# Minibinder variants against a bacterial carboxymuconolactone decarboxylase

The target, a bacterial carboxymuconolactone decarboxylase: MTDFQTHTINSAPEASKPQLEHSQKTYGFVPNLHAAMAESPALLEAYRTIAGIFDTKTNLNATERQIIAMTNNRLNGCEYCMAAHTSIMQSLKVPADVIESLRTGTPIADPKLEALRVFAEKVNVQRGWMEDGDIEAVLAVGYTNATVFEVIVGTAYKVLSNYTNHIAETPLDDAFSKNEWHAEA

The starting minibinder: NDFYDYVDEEDMTYEEAAELLQELVVEWAADPENAGLTDEDRMLRIIYLQNGLLEYIEERDAARAQ

The two are predicted to dock like this:
């Protein structure tokens, strides 16, 4: 049986060490997700790069970014990322009712944000295939063609972390423990 | 540190000071010089600073209780 490591800085591949050292120095710990991804410097780099692109180069505000991320986390069943992104949403002061909707998969009260949530869900579940009206619904509330493609960026971003956590069985960091989430069943 | 001095002068609880810290980090992250920060980076930075604040306040309160 092959176990995947949550690496320490010492055990990590050489090319992964700088990112882990930065996390330790800057945050006081290495998030277990980063430590697991460190097995492949390419995966760690890809994850950090796409997170930066999604968070800083799209036309999405913080709440919209988290709607896309959390919709994917929940649908992909990633307990680690559900907990971690709940902590992110709290730090960004996303309203508590939006957080609860995203954790339970129930509708968001704001119609524009709900349309984004539904669209992100459809992109995930339908694996990018669109039915009639899917794109029109998200455009009708004021989003754009760019938004449609930016949901794709967020979908790929969460595949990198959600699939890593599935394969590696990444333990949840103590920092996120107050926000544990478990898929029903 | 200037933030901890303010916390002591205002006699803030951990909860009060941690909330202010979070707001200051959000303002710092909005500065264009910090434009490369991810949402994860901001959250991790808040947690790091709040943990340091907690340690400071616990030491302060222990000293005050004699």
């Amino acid at each position: 049986m092959t176990d995947f490591q949550t690496h320490t800085i010492n055990s990590a591949p050489e090319a992964s060490k700088p990112q882990l050292e930065h996390s330790q120095k800057t945050y006081g710990f290495v998030p277990n997700l980063h430590a697991a991804m460190a097995e492949s410097p390419a995966l760690l780099e890809a994850y950090r790069t796409i997170a930066g692109i999604f968070d800083t180069k799209t036309n999405l505000n913080a709440t919209e970014r988290q709607i896309i991320a959390m919709t994917n986390n929940r649908l992909n069943g990633c307990e680690y990322c559900m907990a971690a992104h709940t902590s992110i949403m709290q730090s960004l002061k996303v309203p508590a009712d939006v957080i609860e909707s995203l954790r339970t998969g129930t509708p968001i009260a704001d119609p524009k944000l709900e349309a984004l949530r539904v669209f992100a869900e459809k992109v995930n579940v339908q694996r990018g295939w669109m039915e009639d009206g899917d794109i029109e619904a998200v455009l009708a509330v004021g989003y754009t063609n760019a938004t449609v493609f930016e949901v794709i960026v967020g979908t790929a971003y969460k595949v990198l972390s959600n699939y890593t956590n599935h394969i590696a069985e990444t333990p949840l960091d103590d920092a996120f423990s107050k926000n544990e989430w478990h898929a029903e069943a | 540190n200037d933030f901890y001095d303010y916390v002591d002068e205002e006699d803030m609880t951990y909860e009060e000071a941690a909330e202010l810290l979070q707001e200051l980090v959000v303002e710092w992250a909005a500065d264009p010089e910090n434009a490369g920060l991810t949402d994860e980076d901001r959250m991790l930075r808040i947690i790091y600073l709040q943990n340091g604040l907690l340690e400071y306040i616990e030491e302060r309160d222990a000293a005050r209780a004699q």

All structures were predicted, and every effect on binding was judged from those computed complexes rather than measured.

## 1. Position 51

The first candidate put histidine in place of Asn51, a residue in the binder's third helix with no consistent target contact. The predicted consequence for complex formation was a large gain, and this became the baseline.

His51 lay against target Asp174 and Ala175, and the binder shifted, rearranging contacts around its residues 38 to 41. The imidazole ring probably reached a surface that the smaller amide covered poorly, although the new pose may also have contributed.

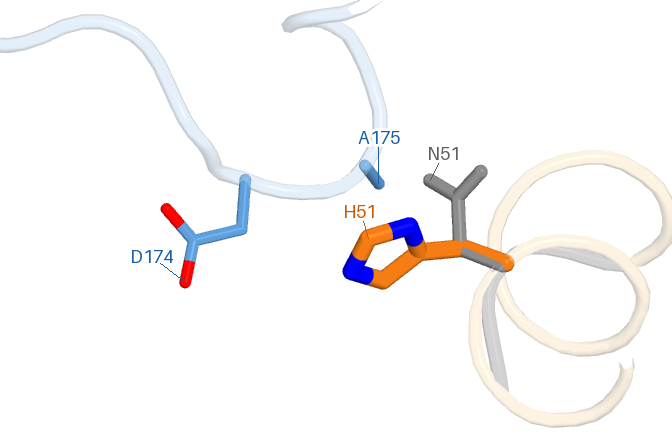
Histidine (orange) in place of Asn51 (gray) beside target Asp174 and Ala175 (blue), with the old binder superposed on the new pose. These views use one predicted model apiece and draw its polar contacts as dashes; only those that persist from model to model count as bonds in the text.

## 2. Position 46

Next came valine in place of Ile46, in binder helix 3, where isoleucine only grazed target Ser91. In the prediction this likely left complex formation unaffected, and Ile46 stayed.

Valine grazed the same serine, so the missing methyl group had presumably buried little surface.

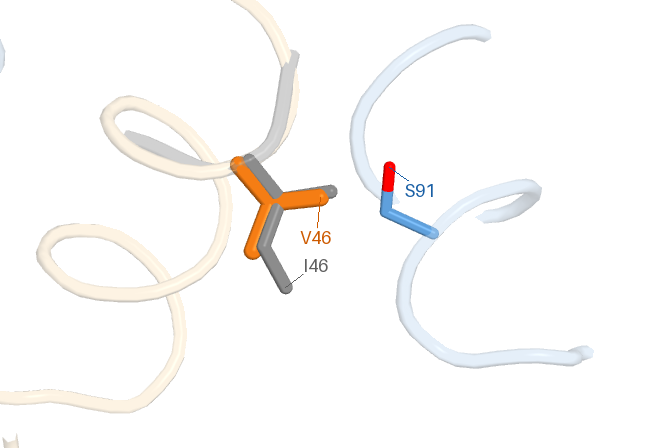
Valine in place of Ile46, near target Ser91.

## 3. Positions 22 and 55

This candidate had arginine in place of Gln22 in binder helix 2 and lysine in place of Glu55 in helix 3. Gln22 had hydrogen-bonded to the backbone of target Ser91, while Glu55 had no stable partner on the target. Predicted binding went up, and both mutations entered the baseline.

Arg22 kept the backbone bond and also rested against target Lys93, despite their like charges. Lys55 made no lasting contact. That makes arginine the likelier contributor, though this pair alone could not separate the effects.

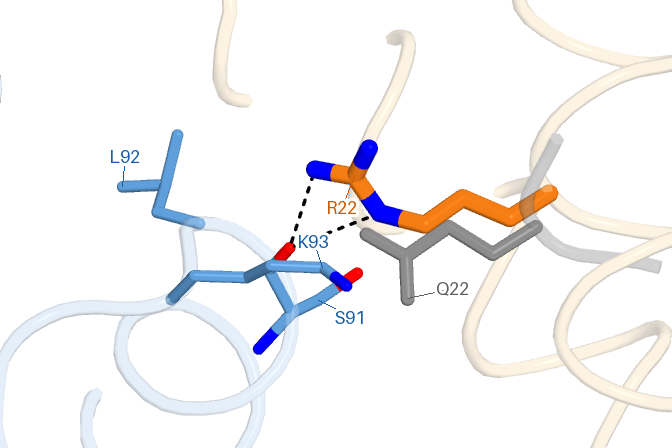
Arginine in place of Gln22, with target Ser91, Leu92 and Lys93.

## 4. Positions 39 and 54

Binder helix 3 received glutamate in place of Asp39 and isoleucine in place of Leu54. Asp39 had formed a salt bridge with target Arg65 and, through its backbone, a hydrogen bond to the similarly charged target Asp55. Leu54 had no regular contact. The variant was predicted to associate about as readily as the baseline, and neither mutation was kept.

Glu39 preserved those interactions and also touched target Leu92, while Ile54 remained off the interface. The longer acid apparently did much the same job as the shorter one.

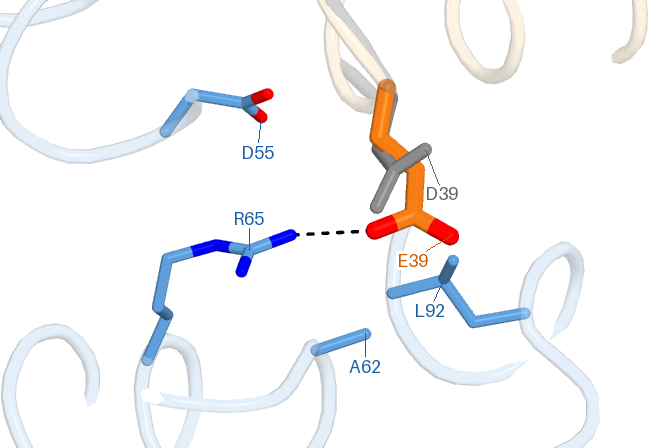
Glutamate in place of Asp39, with target Asp55, Ala62, Arg65 and Leu92.

## 5. Position 38

Serine went in place of Thr38, a binder loop residue just before helix 3 that leaned on target Asp55. Judging by the model, this probably improved binding, and Ser38 was carried forward.

Serine touched the same aspartate, but its neighbors adjusted. Binder Asp39 lost both its backbone bond and its like-charge encounter with target Asp55, which binder Glu40 now approached instead. Binder Arg22 gained a hydrogen bond to the side chain of target Ser91. Removing threonine's methyl group may have let the start of the helix settle more comfortably.

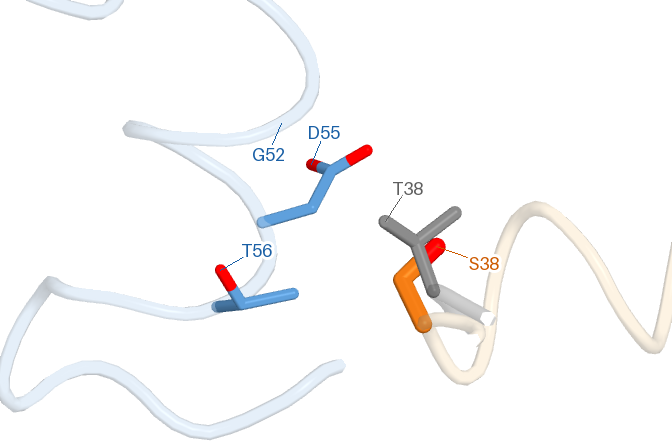
Serine in place of Thr38, with target Gly52, Asp55 and Thr56.

## 6. Position 22

Glutamine in place of Arg22 restored the starting residue in binder helix 2. Arginine had been bonded to the backbone and side chain of target Ser91, close to target Lys93. The computed effect on complex formation was a loss, so Arg22 remained.

Glutamine only brushed those residues. Because binder Lys55 was still present, this comparison isolated a contribution from arginine, plausibly through its reach and its hydrogen-bond donors.

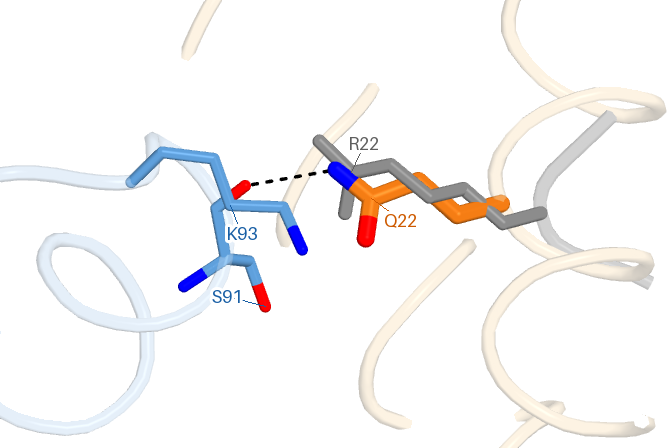
Glutamine in place of Arg22, near target Ser91 and Lys93.

## 7. Position 51

Another reversion put asparagine in place of His51, whose ring had linked binder helix 3 to target Asp174 and Ala175. By the prediction, this likely disfavored complex formation, and histidine was retained.

This time asparagine did reach the target, hydrogen-bonding to Asp174 and touching Ala175. Elsewhere, binder Glu40 lost its salt bridge with target Arg65. The new hydrogen bond seemingly could not make up for the ring's broader surface and the changes farther along the helix.

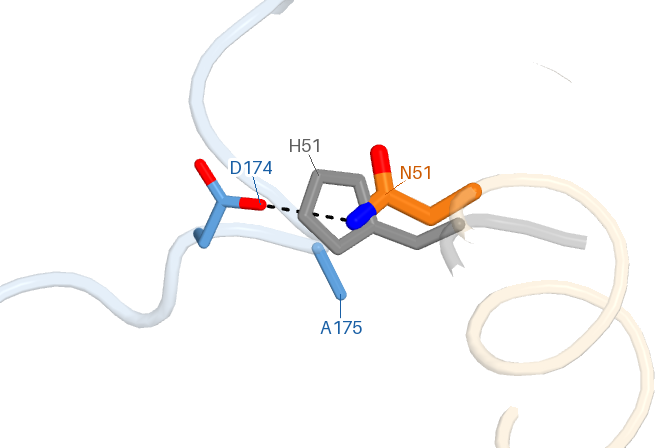
Asparagine in place of His51, with target Asp174 and Ala175.

## 8. Positions 37 and 40

Here the binder had tyrosine in place of Leu37 in the loop and asparagine in place of Glu40 in helix 3. Leu37 had touched target Thr26. Glu40 had sat against target Asp55, with a salt bridge to Arg65 and a hydrogen bond to Gln66. Modelled binding fell relative to the baseline, and both mutations were dropped.

Tyr37 still met target Thr26. Asn40 hydrogen-bonded to target Asp55 and Gln66 and touched Ile88, but a neutral amide could not keep the salt bridge. That loss is a plausible cause, though binder Tyr48 also left target Tyr27 and Pro31, and neither mutation was tried alone.

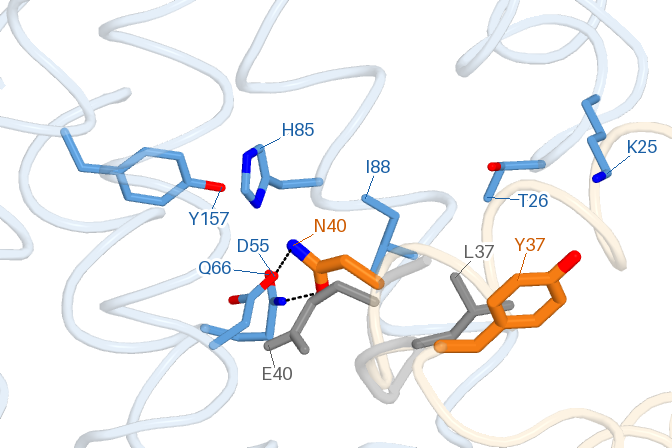
Asparagine in place of Glu40 and tyrosine in place of Leu37, with target Lys25, Thr26, Asp55, Gln66, His85, Ile88 and Tyr157.

## 9. Position 22

The next mutation was threonine in place of Arg22, the helix 2 residue bonded to target Ser91. This candidate was predicted to associate far less readily than the baseline and was set aside.

Thr22 found no steady partner, probably because it was too short to span the gap. Binder Arg45 also lost its bonds to the backbone of target Lys25 and Thr26. New contacts, including a salt bridge from binder Glu33 to that lysine, apparently did not compensate.

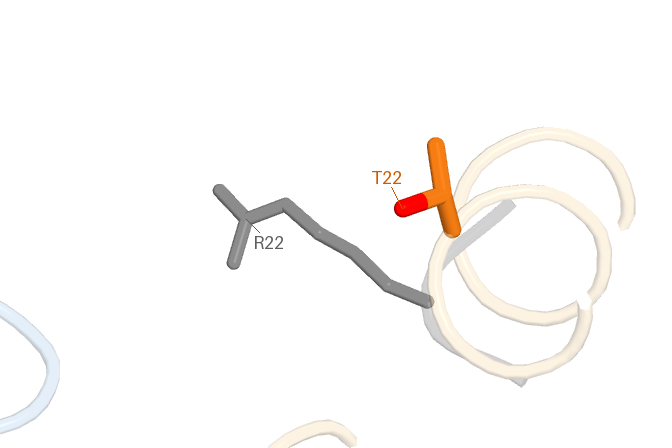
Threonine in place of Arg22, with the old binder overlaid on the new pose and no target residue near enough to draw.

## 10. Position 37

Isoleucine went in place of Leu37, the binder loop residue resting on target Thr26. According to the model, this probably made no difference to binding, and leucine stayed.

Ile37 only skimmed the threonine, and binder Glu40 lost its hydrogen bond to target Gln66. The result suggested that neither a snug fit here nor that bond was critical.

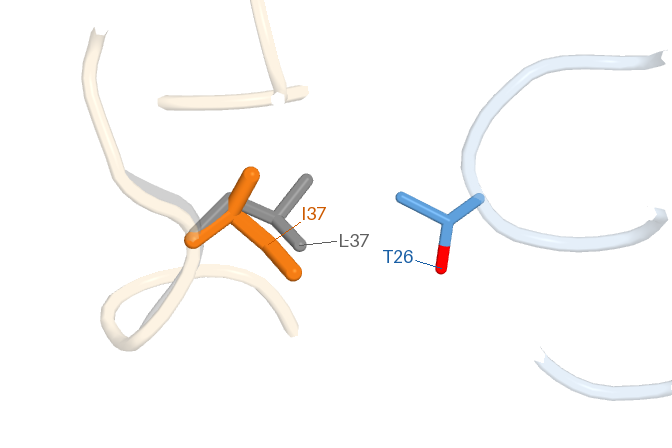
Isoleucine in place of Leu37, beside target Thr26.

## 11. Position 22

This candidate carried serine in place of Arg22, again changing the partner of target Ser91 in binder helix 2. For complex formation, the prediction was a large loss, and the baseline stood.

Ser22 made no persistent contact, and binder Arg45 again lost its bonds to the target backbone at Lys25 and Thr26. With glutamine worse than arginine, and threonine and serine much worse, reach seemed to matter more than polarity alone.

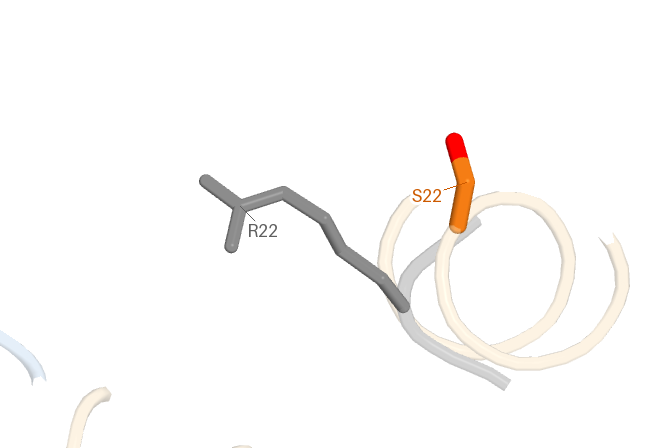
Serine in place of Arg22, with the old binder superposed on the new pose and no target residue within drawing distance.

## 12. Position 45

Glycine was put in place of Arg45 in binder helix 3. The arginine had lain along target Tyr27 and hydrogen-bonded to the backbone of target Lys25 and Thr26. The mutation was predicted to strongly disfavor complex formation and was not kept.

Gly45 scarcely reached target Tyr27, and binder Tyr48 slipped off target Tyr27 and Pro31. Removing the side chain probably cost an anchor, and glycine's flexibility may also have loosened the helix.

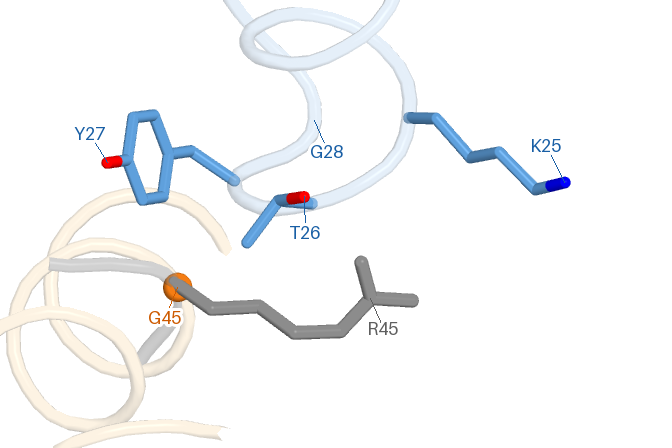
Glycine in place of Arg45, with target Lys25, Thr26, Tyr27 and Gly28.

## 13. Position 38

Valine in place of Ser38 changed the binder loop where it met target Asp55. Computed binding dropped sharply against the baseline, so serine remained.

Valine touched target Thr56 as well as Asp55, but binder Glu40 lost its salt bridge with target Arg65, and binder Arg22 its bond to the side chain of target Ser91. Valine is branched like threonine and lacks its hydroxyl. Serine's advantage over both suggested that this spot suits a small, unbranched, polar residue.

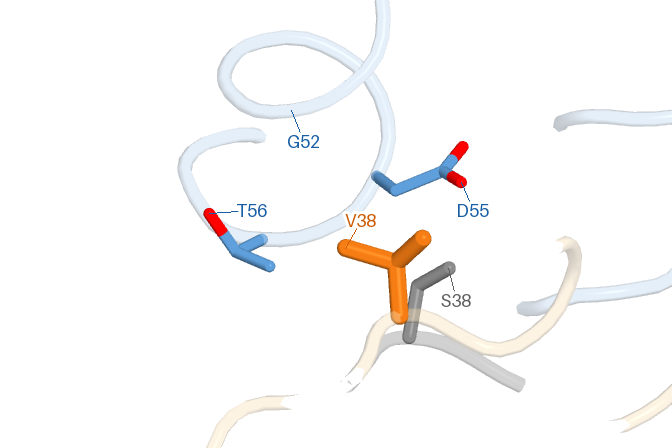
Valine in place of Ser38, with target Gly52, Asp55 and Thr56.

## 14. Position 45

Next was isoleucine in place of Arg45, the helix 3 side chain that engaged target Lys25, Thr26 and Tyr27. The variant was expected to associate much less readily than the baseline and was discarded.

Ile45 made nonpolar contact with target Thr26 and Tyr27, but its side chain could not hydrogen-bond to the backbone, and the pose shifted. Together with the glycine result, this implied that bulk could not replace arginine's polar tip.

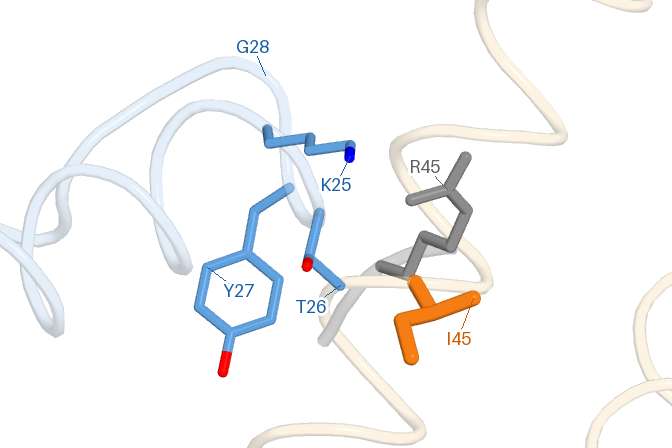
Isoleucine in place of Arg45, with target Lys25, Thr26, Tyr27 and Gly28.

## 15. Position 51

Lysine went in place of His51, where binder helix 3 lay against target Asp174 and Ala175. On the prediction, this probably impaired binding severely, and His51 was kept.

The binder could not be placed reliably, so there were no contacts to explain the result. A positive charge might seem suited to the nearby aspartate, but both lysine and asparagine hinted that the ring's shape mattered more.

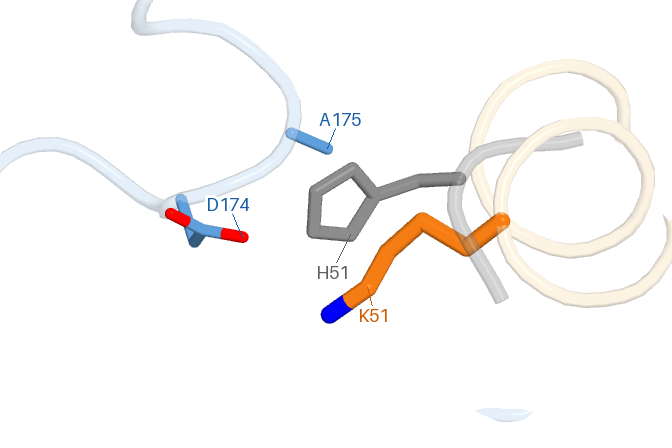
Lysine in place of His51, with target Asp174 and Ala175.

## 16. Position 33

This candidate had arginine in place of Glu33, a binder loop residue with no sustained target contact. The modelled consequence for complex formation was essentially no difference, and the baseline was unchanged.

Arg33 likewise found no lasting partner, and binder Leu37 lost contact with target Thr26. The charge reversal was presumably tolerated because it lay outside the main interface.

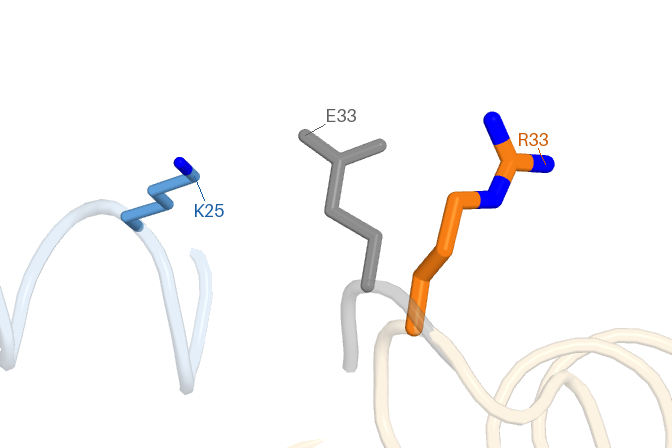
Arginine in place of Glu33, near target Lys25.

## The best design and what the target wants

The best design overall was candidate 5: NDFYDYVDEEDMTYEEAAELLRELVVEWAADPENAGLSDEDRMLRIIYLQHGLLKYIEERDAARAQ

It differed from the start by Arg22, Ser38, His51 and Lys55. Its predicted binding was far better, and its interface was modelled with confidence.

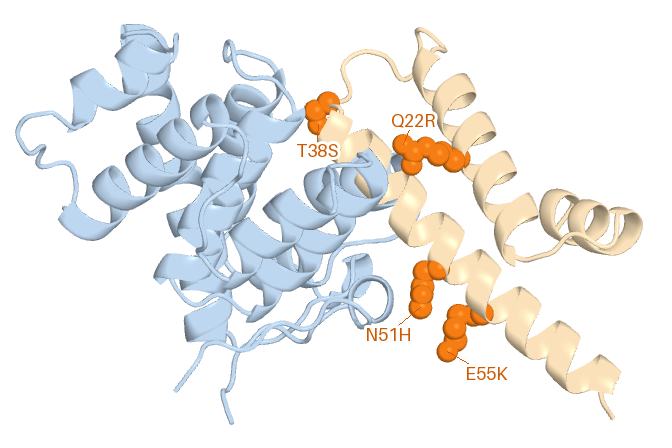
The whole final complex, with the target pale blue, the binder pale orange and the side chains that differ from the start as orange spheres.

Binder helix 3 carried most of the interface. Its Met43, Leu44 and Ile47 together covered target Tyr27, Ser87, Ile88, Ser91, Leu92 and Phe176. Its Tyr48 lay among target Tyr27, Phe29, Pro31, Ala175 and Phe176 and hydrogen-bonded to target Asp173, while its Asp41 bonded to target Tyr27. None of these binder residues was varied, so their importance rested on the modelled contacts alone.

Around that largely hydrophobic core, the predictions favored histidine at binder position 51 against target Asp174 and Ala175, arginine at 22 to reach target Ser91, and arginine at 45 to bond to the backbone of target Lys25 and Thr26. They also favored a small serine at 38 and, less certainly, acids at 39 and 40 facing target Arg65. Positions 33 and 46 tolerated the changes tried, as did 37 with isoleucine and 39 and 54 with their paired conservative mutations. The predictions argued against shorter side chains at 22, glycine or a purely hydrophobic residue at 45, branching at 38, and asparagine or lysine at 51.